Fitting a nanobody to a helix and a strand of a DUF721 protein

A helix lying beside an exposed strand poses a double chemical problem. The helix offers mostly side chains, which a binder must match in shape and polarity, while the strand also offers backbone groups that need precisely placed hydrogen-bond partners. Our target, a DUF721 domain-containing protein from Pseudomonadota, presents such a site. The structures and binding effects described here, however plausible, are computed rather than measured.

Target sequence: MQRRHHAIPLQQAAQESPSLSSLMNRVHASSERLNAVRSLIPAALRPNVVAGPIEDNSWCLIVHSNAVAAKLRQLVPSLLAHLNTHGLHVASIRIKVQNR

Starting nanobody: EVQLVESGGGLVQPGGSLRLSCAASGFTFSGAVLSWVRQAPGKGLEWVATISTDGSSTDYVDSVKGRFTISRDNAKKSLYLQMNSLRAEDTAVYYCAAYAADPDDEGTVKLYRGQGTLVTVSS

This is the structural model for those sequences.
Amino acid sequence: MQRRHHAIPLQQAAQESPSLSSLMNRVHASSERLNAVRSLIPAALRPNVVAGPIEDNSWCLIVHSNAVAAKLRQLVPSLLAHLNTHGLHVASIRIKVQNR
Amino acid sequence: EVQLVESGGGLVQPGGSLRLSCAASGFTFSGAVLSWVRQAPGKGLEWVATISTDGSSTDYVDSVKGRFTISRDNAKKSLYLQMNSLRAEDTAVYYCAAYAADPDDEGTVKLYRGQGTLVTVSS
Repeated sequence: MQRRHHAIPLQQAAQESPSLSSLMNRVHASSERLNAVRSLIPAALRPNVVAGPIEDNSWCLIVHSNAVAAKLRQLVPSLLAHLNTHGLHVASIRIKVQNR
Repeated sequence: EVQLVESGGGLVQPGGSLRLSCAASGFTFSGAVLSWVRQAPGKGLEWVATISTDGSSTDYVDSVKGRFTISRDNAKKSLYLQMNSLRAEDTAVYYCAAYAADPDDEGTVKLYRGQGTLVTVSS
């Protein structure tokens, strides 16, 4: 009986779990970072750049074409530097192209 | 292998000067944005200065403006910090930081940091 161990996880999953809180924090952290660097991204590119996930202190930026990705890659060192010097630390940025 | 090696730290009197150097290897230096950050005893990391890839743009934390100058030499793969009019509150370990494309995955830009050099400003 138990419960337990395996049993313990049941009730935690039904409550405000650390996993759900962690996911919501990561969504906020990603949006916050995109907002912080928005002015560094040329206005023409901004509509094509979407905040992606942060996993293991790595931030993904999603773009909708290879042309935008190529232009954005040249800016990424400046974006990463800006975040880390303004209290929005992240260890890396990667660009993912999602054609839609 | 990415390497960042700081040098030039030491003991100096208030009002004195020091020049820090950072030798870099293992990544495309000219494509990197570079910074100096520091950590005073018992405190967290504080950003000090940043320099753009070609050196045309620099920025500094307010407490060091007019006293510190960041510079780079892309041919020598080196970053510098000239520190003048040093004060006791400048005592810290100073780190070289690079925001550069990962040589093994150029779709990713990472933060790299050296091991630091100690600057002590004391009478």

Numbering runs sequentially along each chain, not by an antibody scheme. The binder meets the target helix through V33 in CDR1, framework W47 and Y99 in CDR3. Further along CDR3, the backbones of V109 and L111 hydrogen-bond to those of target I93 and A91. Each mutant is made from, and compared with, the best design so far, called the reference.

We begin with T50I and L111Q. Binder T50, in CDR2, grazes target T85, while L111 bonds to the backbone of target A91. Given this pair, the model expects diminished binding. I50 rests against target A81, Q111 keeps the backbone bond, and binder W47 gains a hydrogen bond to the backbone of target T85. These contacts do not explain the loss, and the start remains the reference.

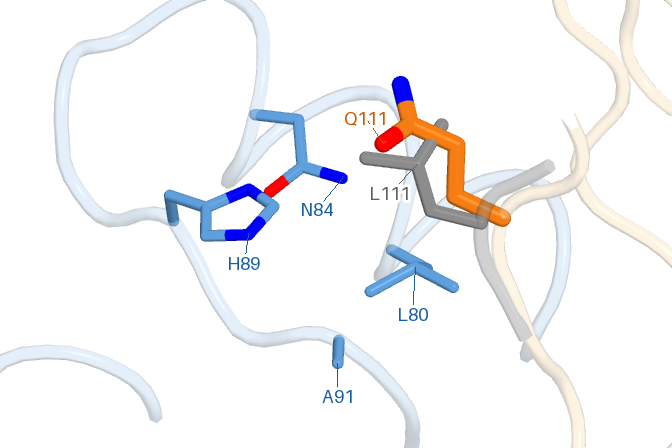
L111Q near target L80, N84, H89 and A91, with the old side chain gray, the new one orange and target residues blue. Throughout, dashed lines are the polar contacts of just the one model drawn; the discussion ignores those that don't recur across predictions.

The next mutant combines Y99N and T108W. Binder Y99 lies against target P77, L80, A81 and N84, while T108 only brushes the strand from S92 to R94. The computed verdict is strongly detrimental, and no reliable pose emerges. Lost aromatic packing, the bulk of tryptophan, or both could be responsible.

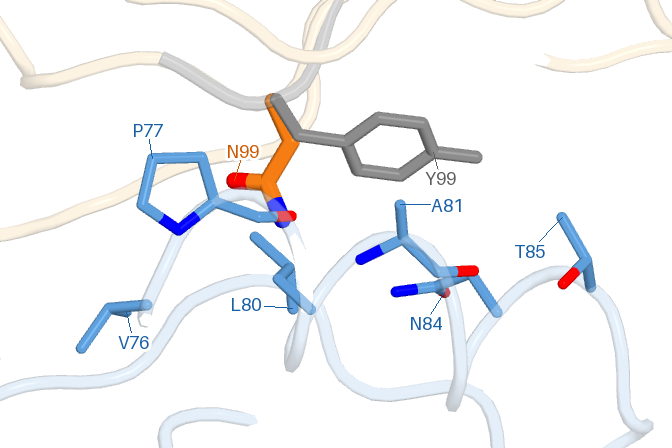
Y99N, laid onto the reference pose, beside target P77, L80, A81 and N84.

In CDR1, G31H and V33I alter a glycine that skims target P77 and a valine that contacts P77 and A81. This nanobody may well bind far less avidly. The model cannot place it with confidence, perhaps because one or both larger residues crowd the helix.

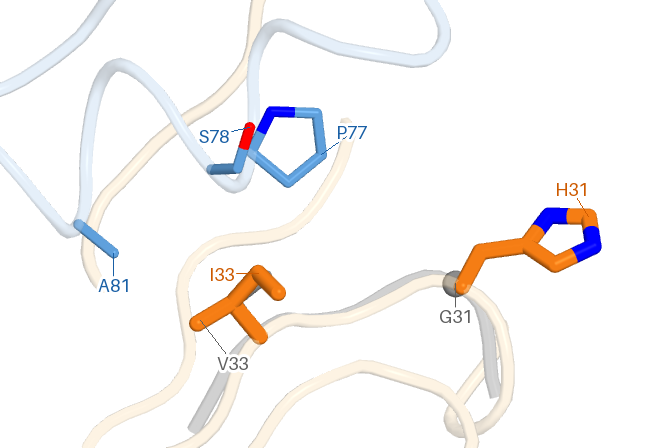
G31H and V33I beside target P77, S78 and A81.

V109F enlarges the CDR3 residue that sits against target V76 and P77 and pairs with the backbone of I93. The mutant is predicted to bind much less strongly. With no dependable pose, we can only infer that the ring is poorly accommodated in this version of the loop.

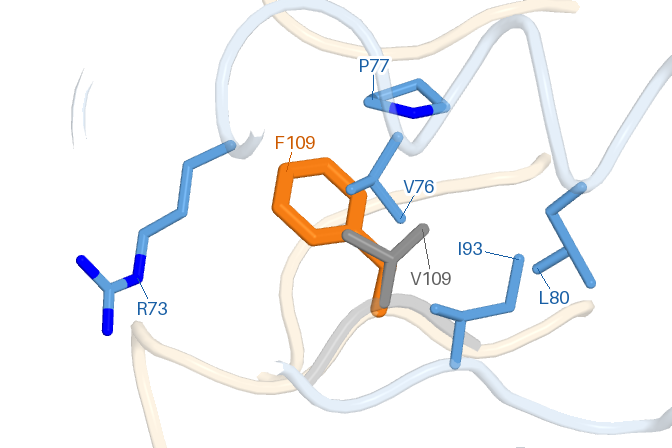
V109F, laid onto the reference pose, among target R73, V76, P77 and I93.

T108V swaps a hydroxyl for a methyl group where the binder brushes target S92, I93 and R94. Predicted binding is tighter, and this mutant becomes the reference. V108 now packs against target R94, which also gains a salt bridge from binder D105. Arginine has a hydrocarbon stem and a charged tip, and the loop plausibly now serves both.

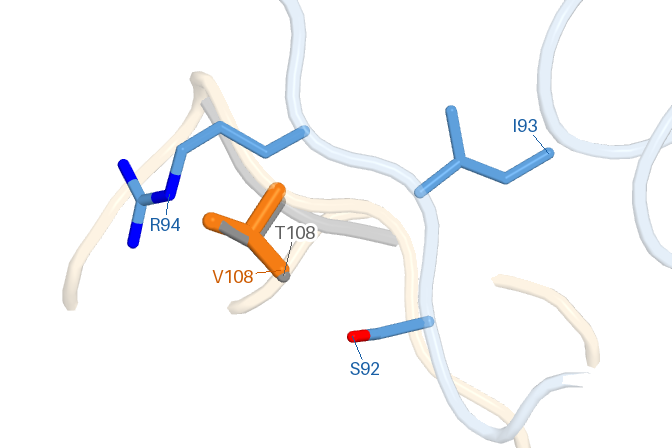
T108V beside target S92, I93 and R94.

Y99E puts an acid in place of the ring covering target P77, L80, A81 and N84. The model expects greatly diminished binding and finds no settled pose. A carboxylate is probably costly to bury against this largely nonpolar patch.

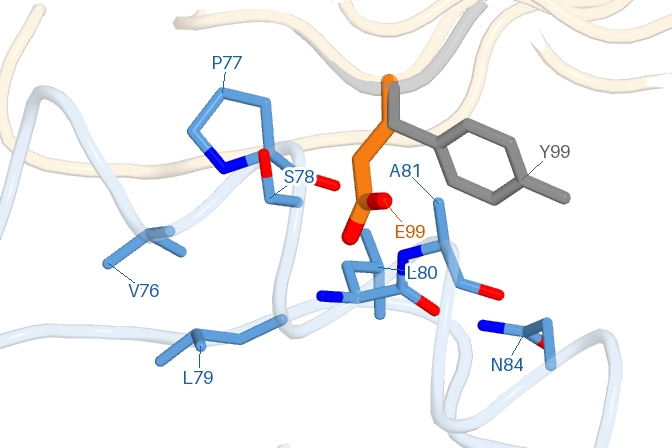
Y99E, laid onto the reference pose, beside target P77, L80, A81 and N84.

T50G removes the CDR2 side chain that grazes target T85. The computed effect is severely detrimental, with no trustworthy pose. So slight a contact hardly explains this; threonine may instead support the nanobody's own structure.

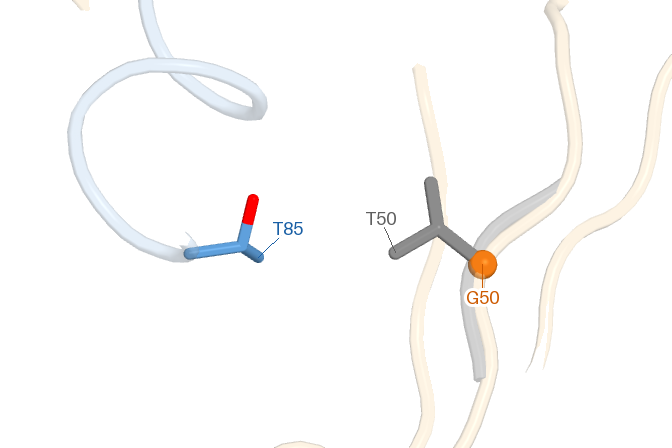
T50G, laid onto the reference pose, near target T85.

D105I and V108N change the binder's salt-bridging and packing partners for target R94. With both, the binder is expected to hold far less avidly, and its placement becomes uncertain. Poorer engagement of the arginine is a reasonable explanation, though we cannot divide the blame.

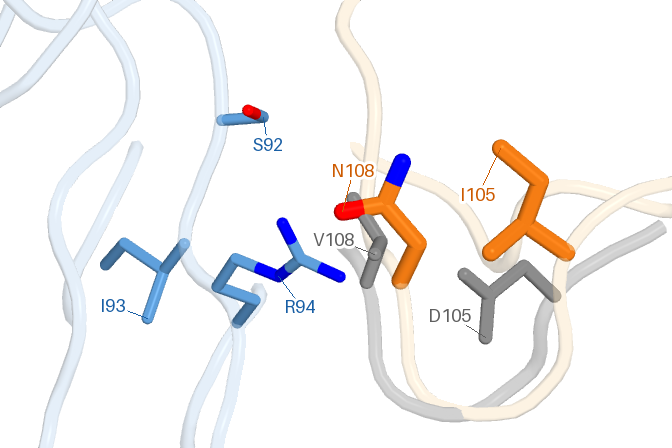
D105I and V108N near target S92, I93 and R94.

D105G and L111M replace the aspartate paired with target R94 and the leucine bonded to the backbone of target A91. Modelled binding is much looser than the reference. M111 keeps its backbone bond, but G105 makes no lasting contact, and binder G107 loses a backbone hydrogen bond to target I95. Removing the charge and adding flexibility may unsettle the loop, although methionine could also contribute.

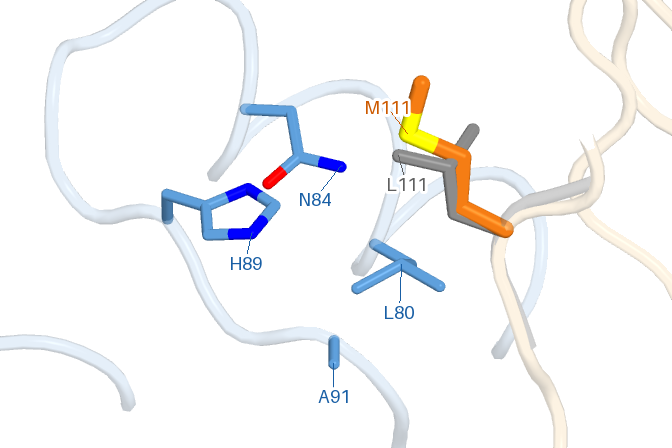
L111M near target L80, N84, H89 and A91.

Y99R offers a long, positive side chain to the tyrosine's patch, target P77, L80, A81 and N84. The prediction is much weaker binding, without a convincing pose. Length apparently cannot replace the ring, and positive charge does not succeed where negative charge failed.

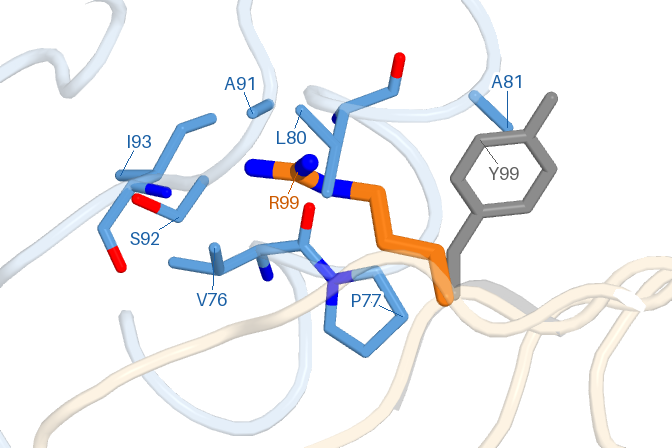
Y99R, laid onto the reference pose, near target V76, P77, L80 and I93.

V108E puts an acid where binder valine leans on target R94. The model expects essentially unaltered binding, so the reference keeps valine. E108 forms a salt bridge with target R94, hydrogen-bonds to S58 and S92, and packs against S92 and R94. These additions may only repay the cost of stripping water from a charged group.

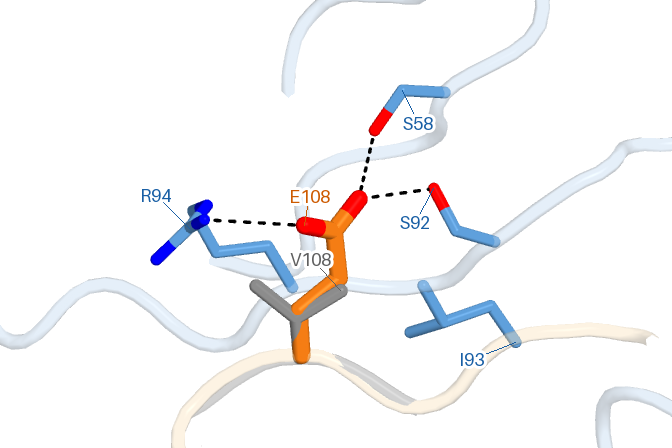
V108E with target S58, S92, I93 and R94.

G107D adds an acidic side chain where the binder pairs with target I95 through backbone alone. The computed verdict is beneficial, and G107D joins T108V in the reference. The backbone bond survives, D107 forms a salt bridge with target R73, and binder E106 now rests against that arginine too. The likely gain is a new charged anchor that leaves strand pairing intact.

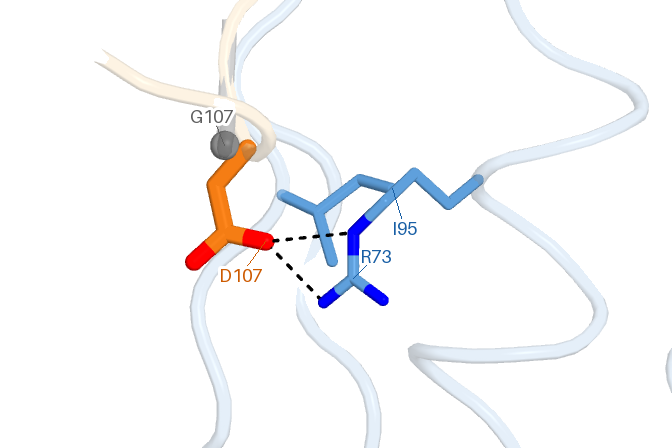
G107D with target R73 and I95.

Y99L replaces the ring on target P77, L80, A81 and N84 with a smaller, branched hydrocarbon. By the model, this mutant may well bind far less avidly. No reliable pose is found, suggesting that the position needs tyrosine's reach or shape as well as nonpolar surface.

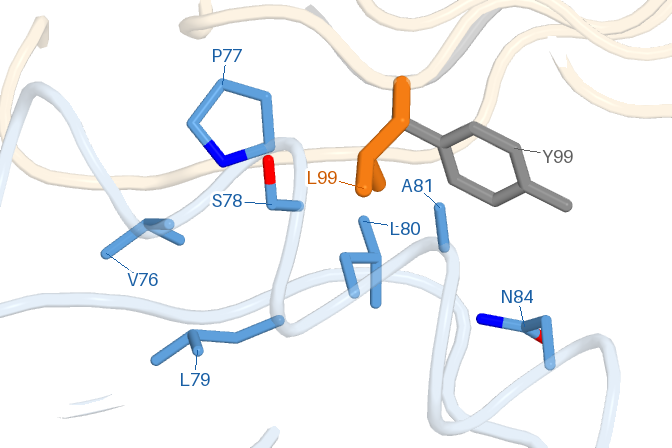
Y99L, laid onto the reference pose, beside target P77, L80, A81 and N84.

D107I makes a hydrophobic residue of the aspartate that bridges to target R73 and bonds to the backbone of I95. Predicted binding is much looser. I107 retains the backbone bond and touches target R94, but the salt bridge goes, as does the contact between binder E106 and R73. The new packing seems a poor exchange for holding that arginine.

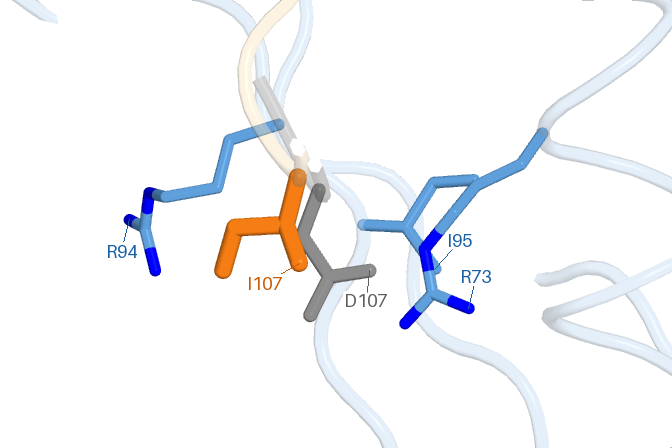
D107I with target R73, R94 and I95.

Now consider V109F together with K110Y. Binder V109 contacts target V76 and P77 and the backbone of I93, while K110 lies against target S92. The pair is predicted to bind more strongly, and both substitutions enter the reference. F109 keeps the valine's contacts and extends to target R73 and I95, Y110 stays on S92, and binder D107 gains packing against I95. The ring thus spans helix and strand. Since V109F alone fared badly earlier, its value seems to depend on the changes at binder positions 107, 108 or 110, though we cannot say which.

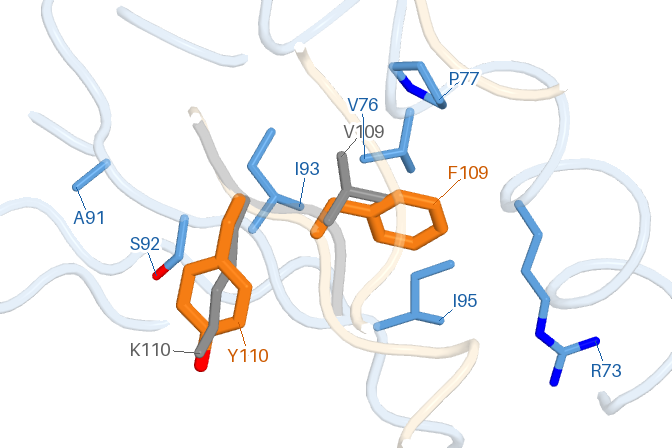
V109F and K110Y among target R73, V76, P77, S92, I93 and I95.

F109V keeps Y110 but removes the ring that touches target R73, V76, P77 and I95. The model expects sharply diminished binding and gives no assured pose. Phenylalanine therefore appears important in this loop, and K110Y alone does not account for the preceding gain.

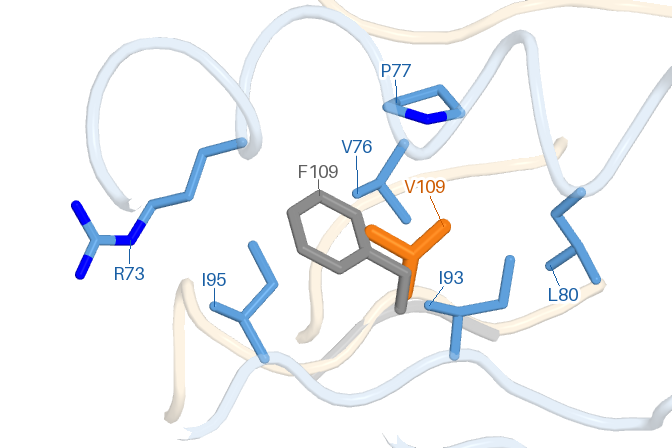
F109V among target R73, V76, P77, I93 and I95.

D107K reverses the charge of the binder residue that bridges to target R73 and both touches and bonds to I95. The computed effect is heavily detrimental, and the pose is unresolved. Lysine would forfeit the salt bridge and probably repel the arginine, which agrees with the isoleucine result in pointing to a need for negative charge.

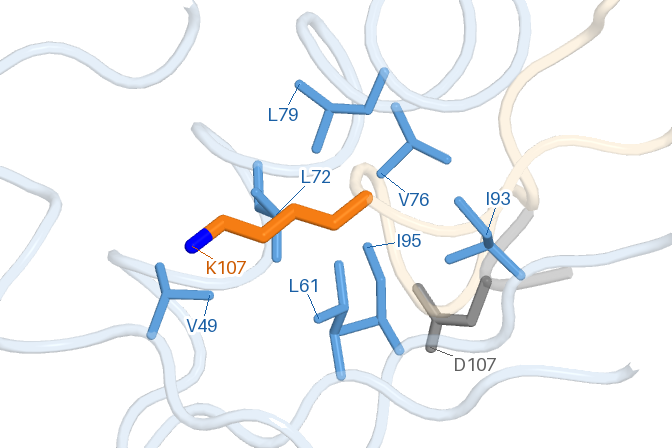
D107K, laid onto the reference pose, near target L72, V76, I93 and I95.

The best design overall carries G107D, T108V, V109F and K110Y. It is predicted to bind far better than the start, with a confidently modelled interface.

Final sequence: EVQLVESGGGLVQPGGSLRLSCAASGFTFSGAVLSWVRQAPGKGLEWVATISTDGSSTDYVDSVKGRFTISRDNAKKSLYLQMNSLRAEDTAVYYCAAYAADPDDEDVFYLYRGQGTLVTVSS

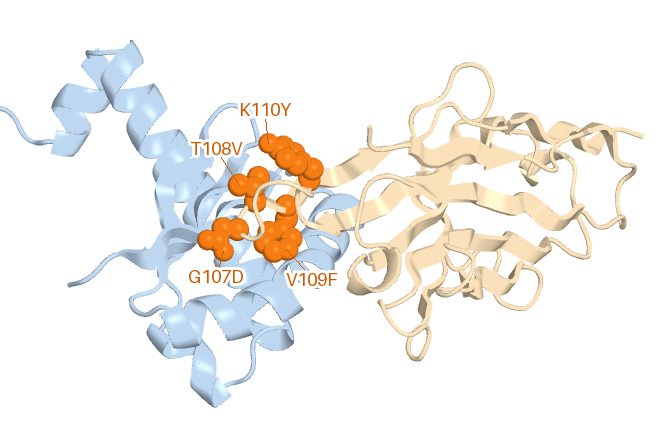
The final complex, with the target pale blue, the binder pale orange and the side chains that differ from the start as orange spheres.

For this target, the predictions favor a CDR3 whose backbone pairs with target I95, I93 and A91 through binder positions 107, 109 and 111. They favor aspartate at 107, which shares target R73 with binder E106 through salt bridges, and valine at 108 against target R94, where glutamate does about as well. Phenylalanine at 109 links helix and strand in the company of D107, V108 and Y110. On the helix, binder Y99 supplies broad packing, flanked by V33 and W47.

The predictions argue against asparagine, glutamate, arginine or leucine at binder position 99, isoleucine or lysine at 107, and glycine at 50. Enlarging the CDR1 contacts and replacing D105 also look unwise, although that evidence comes only from paired substitutions. Finally, they caution against adding the ring at 109 without the loop that accompanies it here.